Biochemist: The target is shikimate kinase from Bacteroidota, with this sequence: MRIYVLGYMGSGKTTQGQKLAKKLGLDFYDLDALIEDAAGMKVAEIFAEKGEQHFRELEADVLRGTVLFPDAVIACGGGTPCYYNNMQWMNNRGATVWFHLPPEIIAGRIKKKKAKRPLIAHLPDEEILPFIREKLQERSYFYGKAQFHFDLSEMSVKEIAAGLCEAIPQLR

The starting minibinder is: MEEQLERLREIAEQGKFDSEALEIYRELVDRGFTLEDFARRFSGRAREVMTHAAEFLEEYEDN

A model of the two together, with the target as the first chain:
């Protein structure tokens, strides 16, 4: 059983996805790491040397290669669902799980590292939440198409794993 | 520092963000430069290129 984990930056999708994989007895993969392995380059260097269009094409190809991992949790990049019909492709080939957080919590986490985040470092603290709300709204069209939605402010990974096991016969 | 900013501006003005630009960008950000600092110092095509690169790189660097 493949489970694709989605979430906006600051949602903790990679950390919580690793915990989910452990609870379900599945392997864990980070799609960005798989992309880097395929390219022999870090994501930032792919962008700098090949451009974003090349990165998104490689991302879509590597994503489709995950059919070779029949029993895994795969954490996707925050932009992965938004390109090349990737969201529909994932829905047709595995379970999709949106790790949802209220924008207030995401903003609080991002604010702790504000100085290291060039996009928001110049923003007054009161403007960070509106910025996050706007970006999340743009992405939620795609994330909302996930088969399963779990609010990480309300549910533990143990509870999420139990819910998935109940809903997905292959996990039982 | 002004030499690095000028070199980065020259690369970005060509519509590019290559490995040299990435190295300069990372050094400047590590020293405290922000998107607003780049936007204040760059205009036109260079500003557009830098904004796009910063948006992409920040998405990646969230872990």
């Amino acid at each position: 059983m493949r489970i694709y984990v989605l979430g906006y930056m600051g949602s903790g999708k990679t950390t919580q996805g690793q915990k989910l994989a452990k609870k379900l007895g599945l392997d864990f993969y980070d799609l960005d790491a798989l992309i880097e392995d395929a390219a022999g380059m870090k994501v930032a260097e792919i962008f700098a040397e090949k451009g974003e269009q090349h990165f998104r094409e490689l991302e879509a190809d590597v994503l489709r290669g995950t059919v070779l991992f029949p029993d895994a949790v795969i954490a996707c990049g925050g932009g992965t669902p938004c390109y090349y019909n990737n969201m529909q492709w994932m829905n047709n080939r595995g379970a999709t799980v949106w790790f949802h957080l209220p924008p207030e919590i995401i903003a609080g986490r991002i604010k702790k590292k504000k100085a290291k985040r060039p996009l928001i470092a110049h923003l007054p603290d009161e403007e960070i939440l509106p910025f996050i709300r706007e970006k999340l709204q743009e992405r939620s069209y795609f994330y909302g198409k996930a088969q399963f939605h779990f609010d990480l402010s309300e549910m533990s990974v143990k509870e999420i794993a139990a819910g998935l096991c109940e809903a997905i016969p292959q996990l039982r | 520092m002004e030499e690095q900013l000028e070199r980065l501006r020259e690369i970005a003005e060509q519509g590019k963000f290559d490995s040299e630009a990435l190295e300069i960008y990372r050094e400047l950000v590590d020293r405290g430069f922000t998107l607003e600092d780049f936007a204040r110092r760059f205009s036109g095509r260079a500003r557009e290129v830098m904004t796009h690169a910063a948006e992409f790189l920040e998405e990646y660097e969230d872990n």

Every structure and change in binding discussed here is predicted, not measured. What does M50I do in the first trial?

Structural biologist: It comes out about level with the start in the prediction. Binder position 50, in helix 4, stays hydrophobic, and neither version can be placed reliably on the target. The start remains the best design so far.

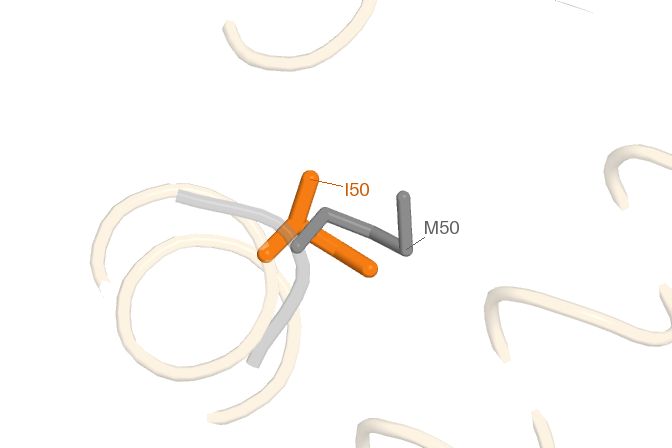
M50I, with the old side chain gray and the new one orange; target residues, blue in these close-ups, are too distant to appear here. Throughout, dashed lines are the polar contacts of just the one model drawn; the text goes by what most predictions agree on, which may be fewer bonds.

Biochemist: What about N63T?

Structural biologist: Predicted binding is essentially unchanged, so the mutation is not kept. One neutral polar residue replaces another at the binder's C-terminus, and the docking remains uncertain.

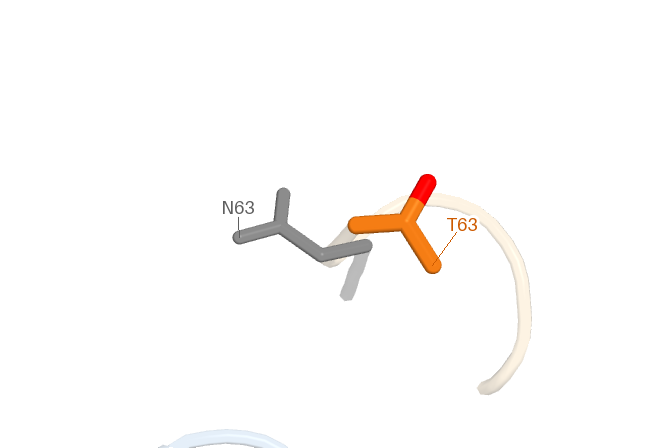
N63T, with no target residue near enough to draw.

Biochemist: And L22I, E36L and E58D together?

Structural biologist: That variant is predicted to bind worse than the start. It reshapes a hydrophobic residue in helix 2, removes a charge from helix 3 and shortens an acid in helix 4. Without a dependable pose, contacts cannot explain the loss.

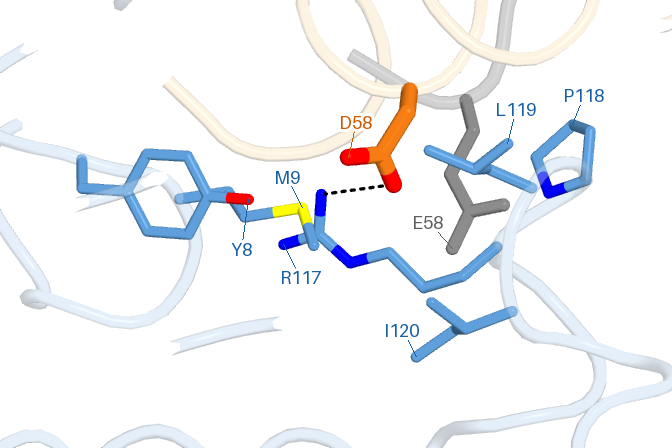
E58D, with target Tyr8, Met9 and Arg117 through Ile120.

Biochemist: How do E55Q, F56E and D62E fare?

Structural biologist: They come out behind the start in the prediction. Helix 4 has one acid neutralized and an aromatic ring replaced by an acid, while an acid in the tail lengthens. Losing the ring may matter, but the placement is too uncertain to tell.

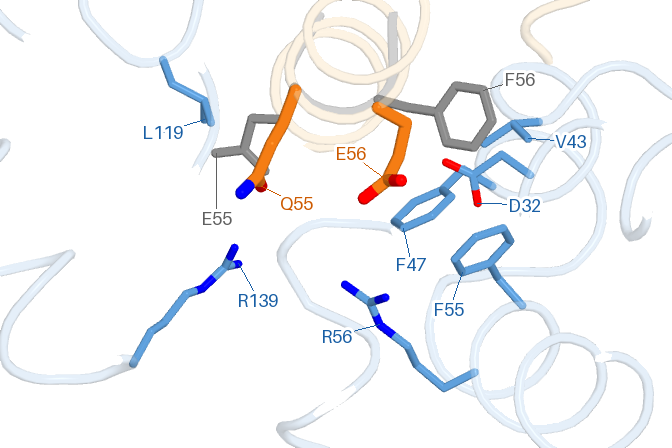
F56E and E55Q near target Val43, Phe47, Phe55 and Arg139, with the old binder laid onto the new pose.

Biochemist: What happens with L35I, E55V and L57I?

Structural biologist: Predicted binding is worse than for the start. All three put beta-branched residues into helix 3 or 4. Helices generally favor these less, though there is no trustworthy complex to support that explanation.

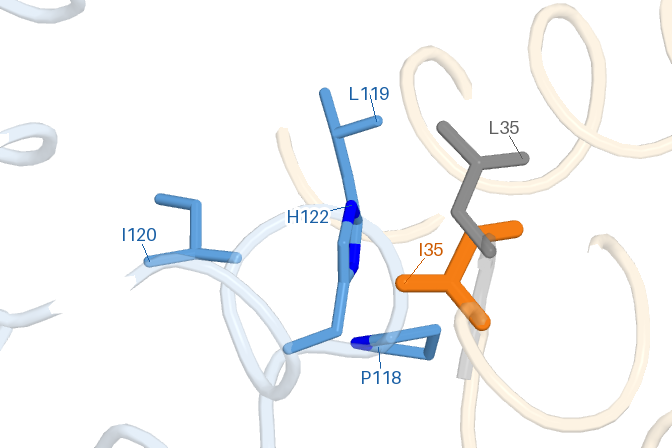
L35I, with target Pro118, Leu119, Ile120 and His122.

Biochemist: And A53Q alone?

Structural biologist: It also falls behind the start in the prediction. A methyl group in helix 4 becomes a longer polar side chain, but neither version docks convincingly, so the cause is unclear.

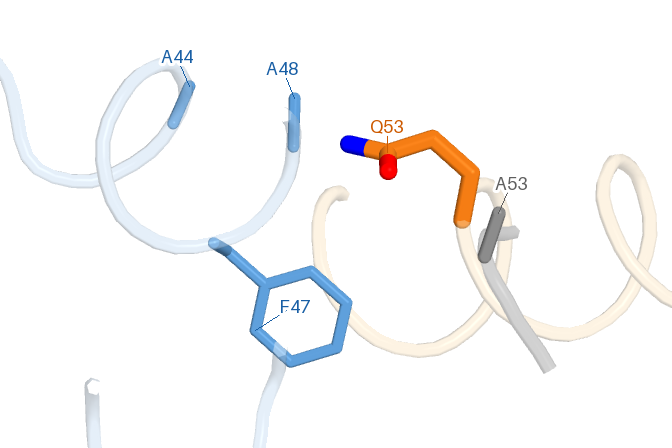
A53Q, with target Ala44, Phe47 and Ala48.

Biochemist: What do F56L, E58F and E59L do?

Structural biologist: The variant is predicted to bind worse, leaving the start as the best design so far. Helix 4 loses two acids and becomes more hydrophobic, yet still finds no well-defined position on the target.

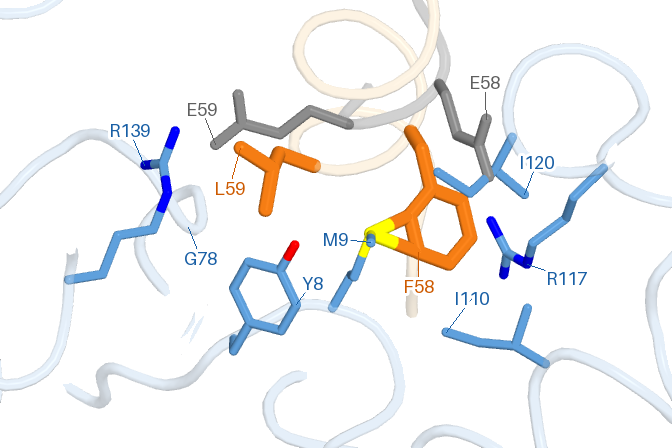
E58F and E59L, with target Tyr8, Met9, Arg117, Ile120 and Arg139.

Biochemist: How about S19L, E61K and N63R?

Structural biologist: This trial comes out far ahead in the prediction, and all three mutations are carried forward. There is now a credible pose. The binder's Leu19, in helix 2, rests against target Glu45 and Glu49. In the binder's tail, Lys61 hydrogen-bonds to the backbone of target Lys116, while Arg63 forms salt bridges with target Asp30 and Glu36 and lies against Asp32 and Ala33. Arginine plausibly anchors the tail on that acidic patch, but no single mutation can take the credit.

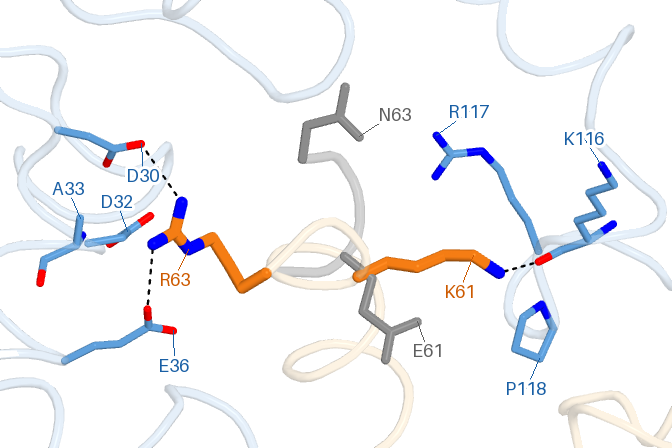
N63R and E61K near target Asp30, Asp32, Glu36 and Lys116, with the old binder laid onto the new pose.

Biochemist: What does E59I do to that design?

Structural biologist: It is predicted to bind far worse and is dropped. The binder's Glu59, in helix 4, forms a salt bridge with target Arg139 and a hydrogen bond to the backbone of target Gly79. Isoleucine can make neither, and only grazes target Met9 and Arg139. This spot appears to need the carboxylate.

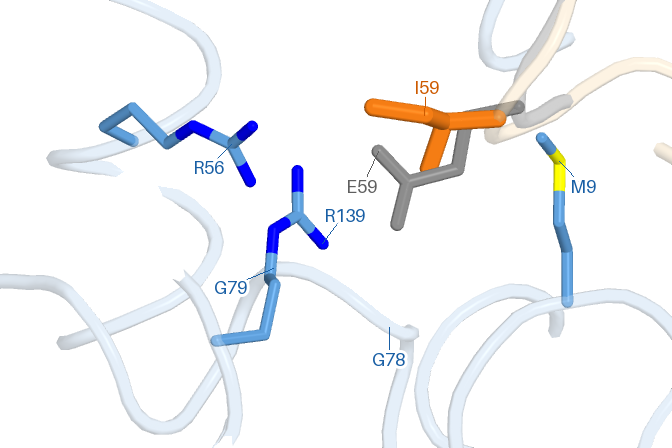
E59I, with target Met9, Gly79 and Arg139.

Biochemist: And A54T?

Structural biologist: It comes out ahead in the prediction and joins the best design so far. The binder's Ala54, in helix 4, scarcely reaches target Leu119, whereas threonine sits against both Pro118 and Leu119 in that target loop. Its extra bulk probably fills a small gap.

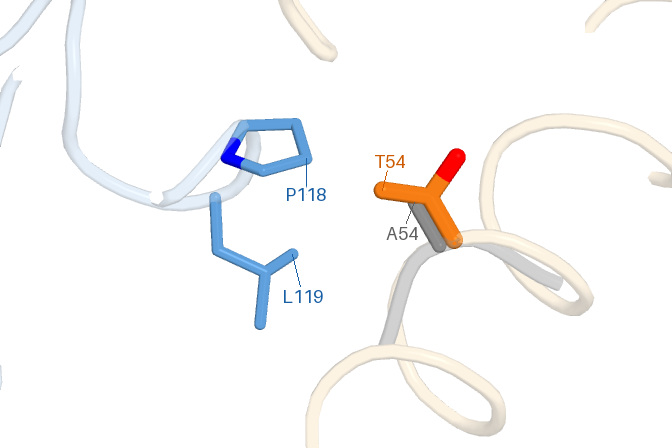
A54T, with target Pro118 and Leu119.

Biochemist: What is the effect of L22F?

Structural biologist: Predicted binding is far worse, so leucine stays. The binder's Leu22, in helix 2, fits against Ala44, Glu45 and Ala48 on a target helix. Phenylalanine keeps the alanine contacts but loses the glutamate, while binder Leu35 picks up target His122. The rigid ring may fit that helical surface less well.

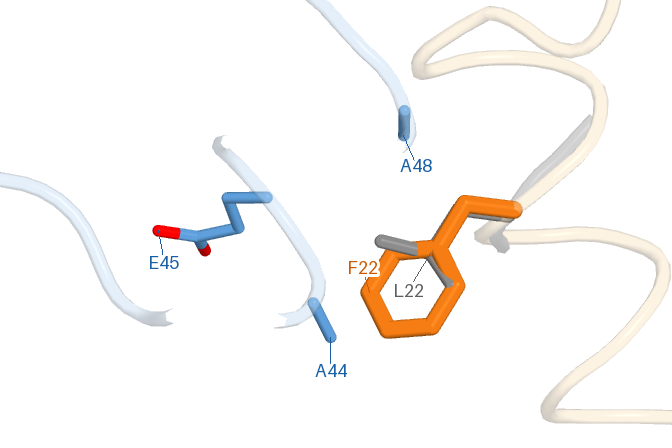
L22F, with target Ala44, Glu45 and Ala48.

Biochemist: What about L19F, Y25F and R63K?

Structural biologist: Together they land far behind the best design so far in the prediction. In binder helix 2, Phe19 touches target Glu45 and Glu49, where leucine at this stage meets only Glu45. Binder Phe25 loses tyrosine's faint contact with target Pro118. Binder Lys63 keeps the salt bridge to target Asp30, adds one to Asp32 and hydrogen-bonds to Thr14, but gives up Glu36 and Ala33. Arginine's broad charged group may span this patch better, though the three effects cannot be separated.

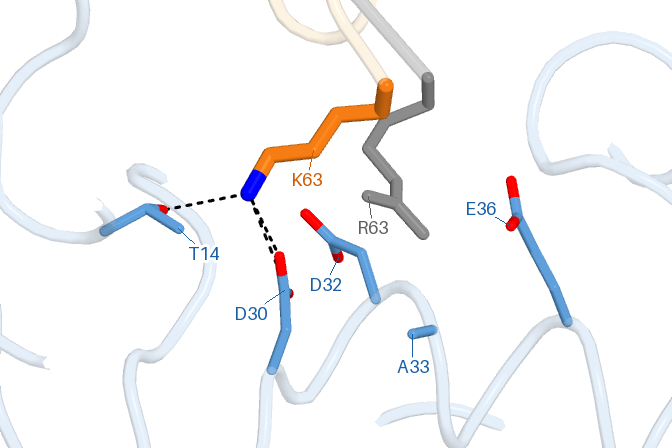
R63K, with target Thr14, Asp30, Asp32, Ala33 and Glu36.

Biochemist: How do F33M, E36Q and E58V fare?

Structural biologist: The variant is predicted to bind far better and becomes the best design so far. The pose shifts. In helix 4, binder Glu58 lies against target Arg117, Pro118 and Leu119; valine instead nestles among target Met9, Leu119, Ile120 and Phe131, with its backbone hydrogen-bonded to Arg117. In helix 3, binder position 36 moves from target His122 to Leu123 and Glu127. The binder's loop position 33 merely trades a light touch on target Pro118 for one on Leu119.

Elsewhere, binder Leu35 switches its backbone hydrogen bond from target Pro118 to Leu119, and binder Thr34 moves from target Ala121 to Leu123. Binder Val29 gains target Leu119, while binder Thr54 loses target Pro118. A compact nonpolar residue at 58 plausibly suits its hydrophobic surroundings, but this trial does not isolate it.

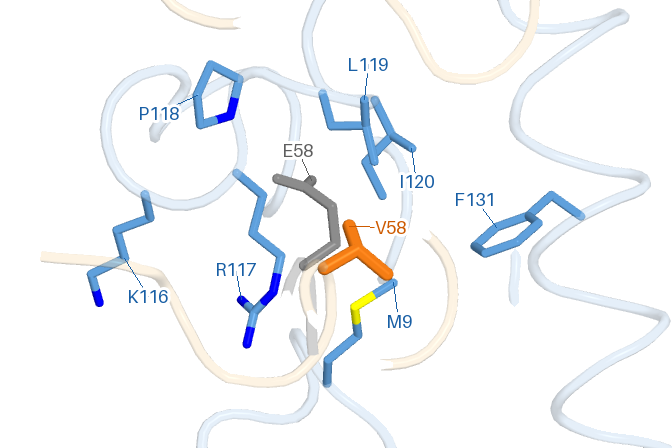
E58V, with target Met9, Arg117, Leu119, Ile120 and Phe131.

Biochemist: What does M50I do in this background?

Structural biologist: Here it comes out far behind in the prediction, and methionine stays. Neither side chain makes lasting contact with the target, so the effect seems indirect, perhaps through the binder's own packing. Binder Leu35 loses its backbone bond to target Leu119 and its contact with Ile120, gaining Leu123. Binder Glu55 leaves target Lys135, binder Glu59 meets target Tyr8, and binder Lys61 approaches the like-charged target Arg117. A mutation that looks neutral without a defined interface can be costly once there is one.

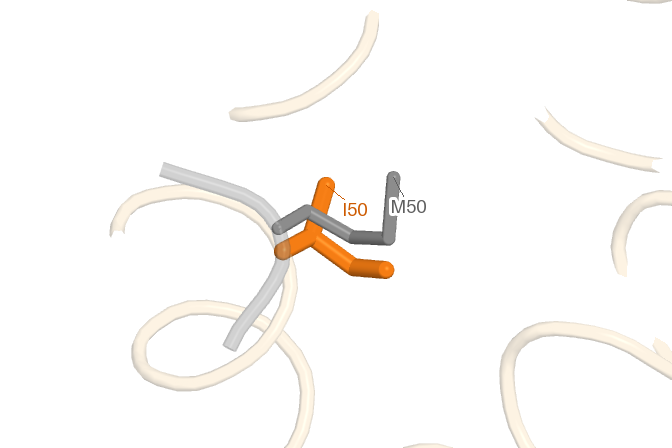
M50I, with no target residue within drawing range.

Biochemist: And D18N, H52E and L57F?

Structural biologist: That combination is predicted to bind far worse and is discarded. Beforehand, the binder's loop residue Asp18 brushes target Ala48. In helix 4, binder His52 leans on target Phe47 and hydrogen-bonds to target Glu52, and binder Leu57 contacts target Ala44. Afterward, no reliable pose remains. An acid facing target Glu52 could be repelled, and the larger ring could crowd the interface, but both are inferences.

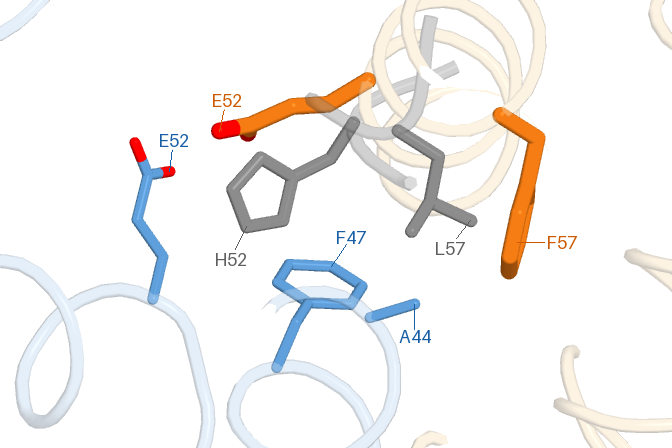
H52E and L57F near target Ala44, Phe47 and Glu52, with the variant laid onto the earlier design's pose.

Biochemist: What happens with Y25I?

Structural biologist: It falls far behind the best design so far in the prediction. The binder's Tyr25 only skims target Leu119, yet with isoleucine the binder no longer docks convincingly. So light a contact does not explain the loss; the ring may help hold the binder's helices in place.

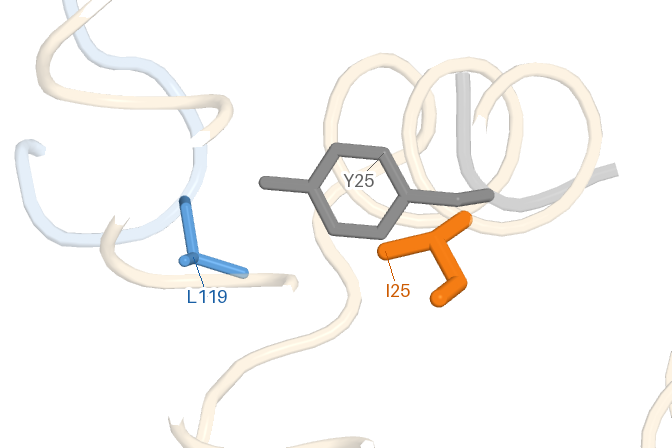
Y25I near target Leu119, with the variant laid onto the earlier design's pose.

Biochemist: How about L35A, F38L and L57I?

Structural biologist: Predicted binding is far worse, and none is kept. In helix 3, binder Leu35 contacts target Leu119, Ile120 and Phe131, and binder Phe38 also presses on that leucine. In a shifted pose, both smaller replacements meet target His122 instead, with the alanine also touching Leu123, and the backbone bond to target Leu119 disappears. Binder Ile57 retains only a glancing contact with target Ala44.

Binder Thr54 also leaves target Leu119, hydrogen-bonding to the backbone of Ala121, and binder Gln36 exchanges target Glu127 for Pro124. The hold around target Leu119 seems to unravel, though no one mutation can be blamed.

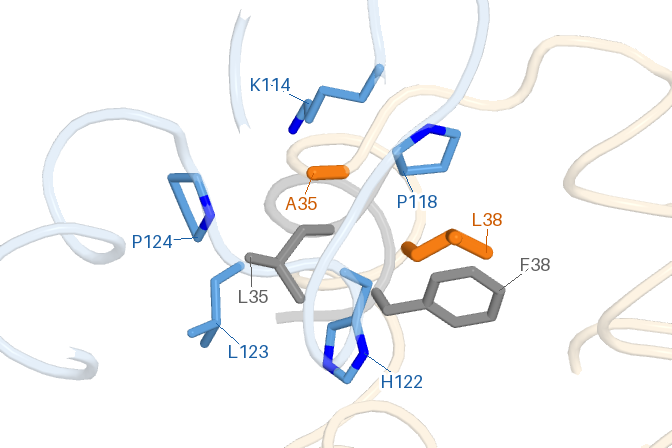
L35A and F38L near target Pro118, His122, Leu123 and Pro124, with the old binder laid onto the new pose.

Biochemist: And K61E?

Structural biologist: It is predicted to bind better and is kept. The binder's Lys61 sits against target Lys116, bringing like charges together. Glutamate instead lies along target Arg117, Pro118 and Leu119 and hydrogen-bonds to the Leu119 backbone. Binder Leu19 gains target Ala48, binder Asp62 gains target Lys116, and binder Arg63 recovers its salt bridge with target Asp30. Relief of repulsion beside this basic loop is a likely contributor. The mutation restores the starting residue, a reminder that a favorable group of mutations can include one worth undoing later.

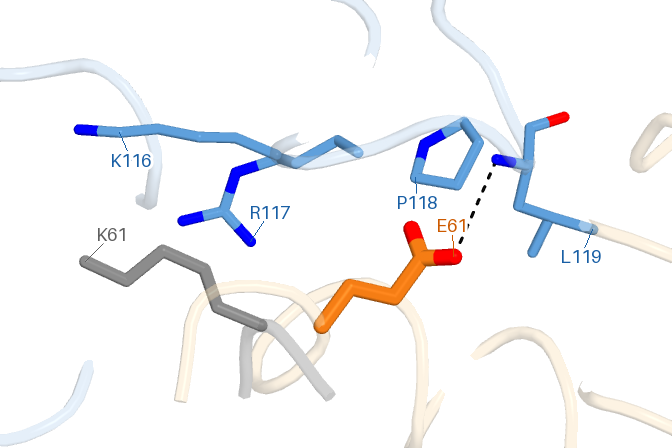
K61E, with target Lys116, Arg117, Pro118 and Leu119.

Biochemist: Which design is best overall?

Structural biologist: That one, carrying S19L, F33M, E36Q, A54T, E58V and N63R. It is predicted to bind far better than the start, with a confidently modelled interface. Its sequence is: MEEQLERLREIAEQGKFDLEALEIYRELVDRGMTLQDFARRFSGRAREVMTHATEFLVEYEDR

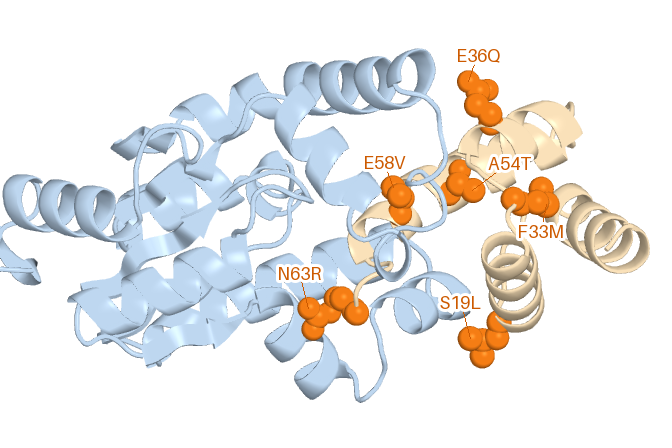
The whole final complex, with the target pale blue, the binder pale orange and side chains that differ from the start as orange spheres.

Biochemist: So what does this target want from a binder?

Structural biologist: The predictions favor close, largely nonpolar packing around target Leu119, supplied by binder Tyr25, Val29, Leu35, Phe38, Thr54 and Val58, with hydrogen bonds to that loop's backbone from binder Leu35 and Glu61. A second surface, around target Val43, Ala44, Phe47, Ala48 and Phe55, takes the binder's leucines at 19, 22 and 57, its small Ala53, and the rings of its Phe17, His52, Phe56 and Tyr60.

Around these patches, they favor complementary charges: binder Glu59 with target Arg139, and binder Arg63 with target Asp30 and Glu36. The final model also pairs binder Arg26, Arg40, Glu55 and Asp62 with target Glu45, Glu127, Lys135 and Arg117, respectively, though no trial isolates those pairs.

On the binder, the predictions argue against phenylalanine at 22, losing the acid at 59, lysine at 61, and isoleucine at 25 or 50, even though those two positions make little or no target contact. Less certainly, since the mutations come in groups, they also disfavor shrinking 35 and 38, placing an acid at 52, and replacing Leu57 or Arg63.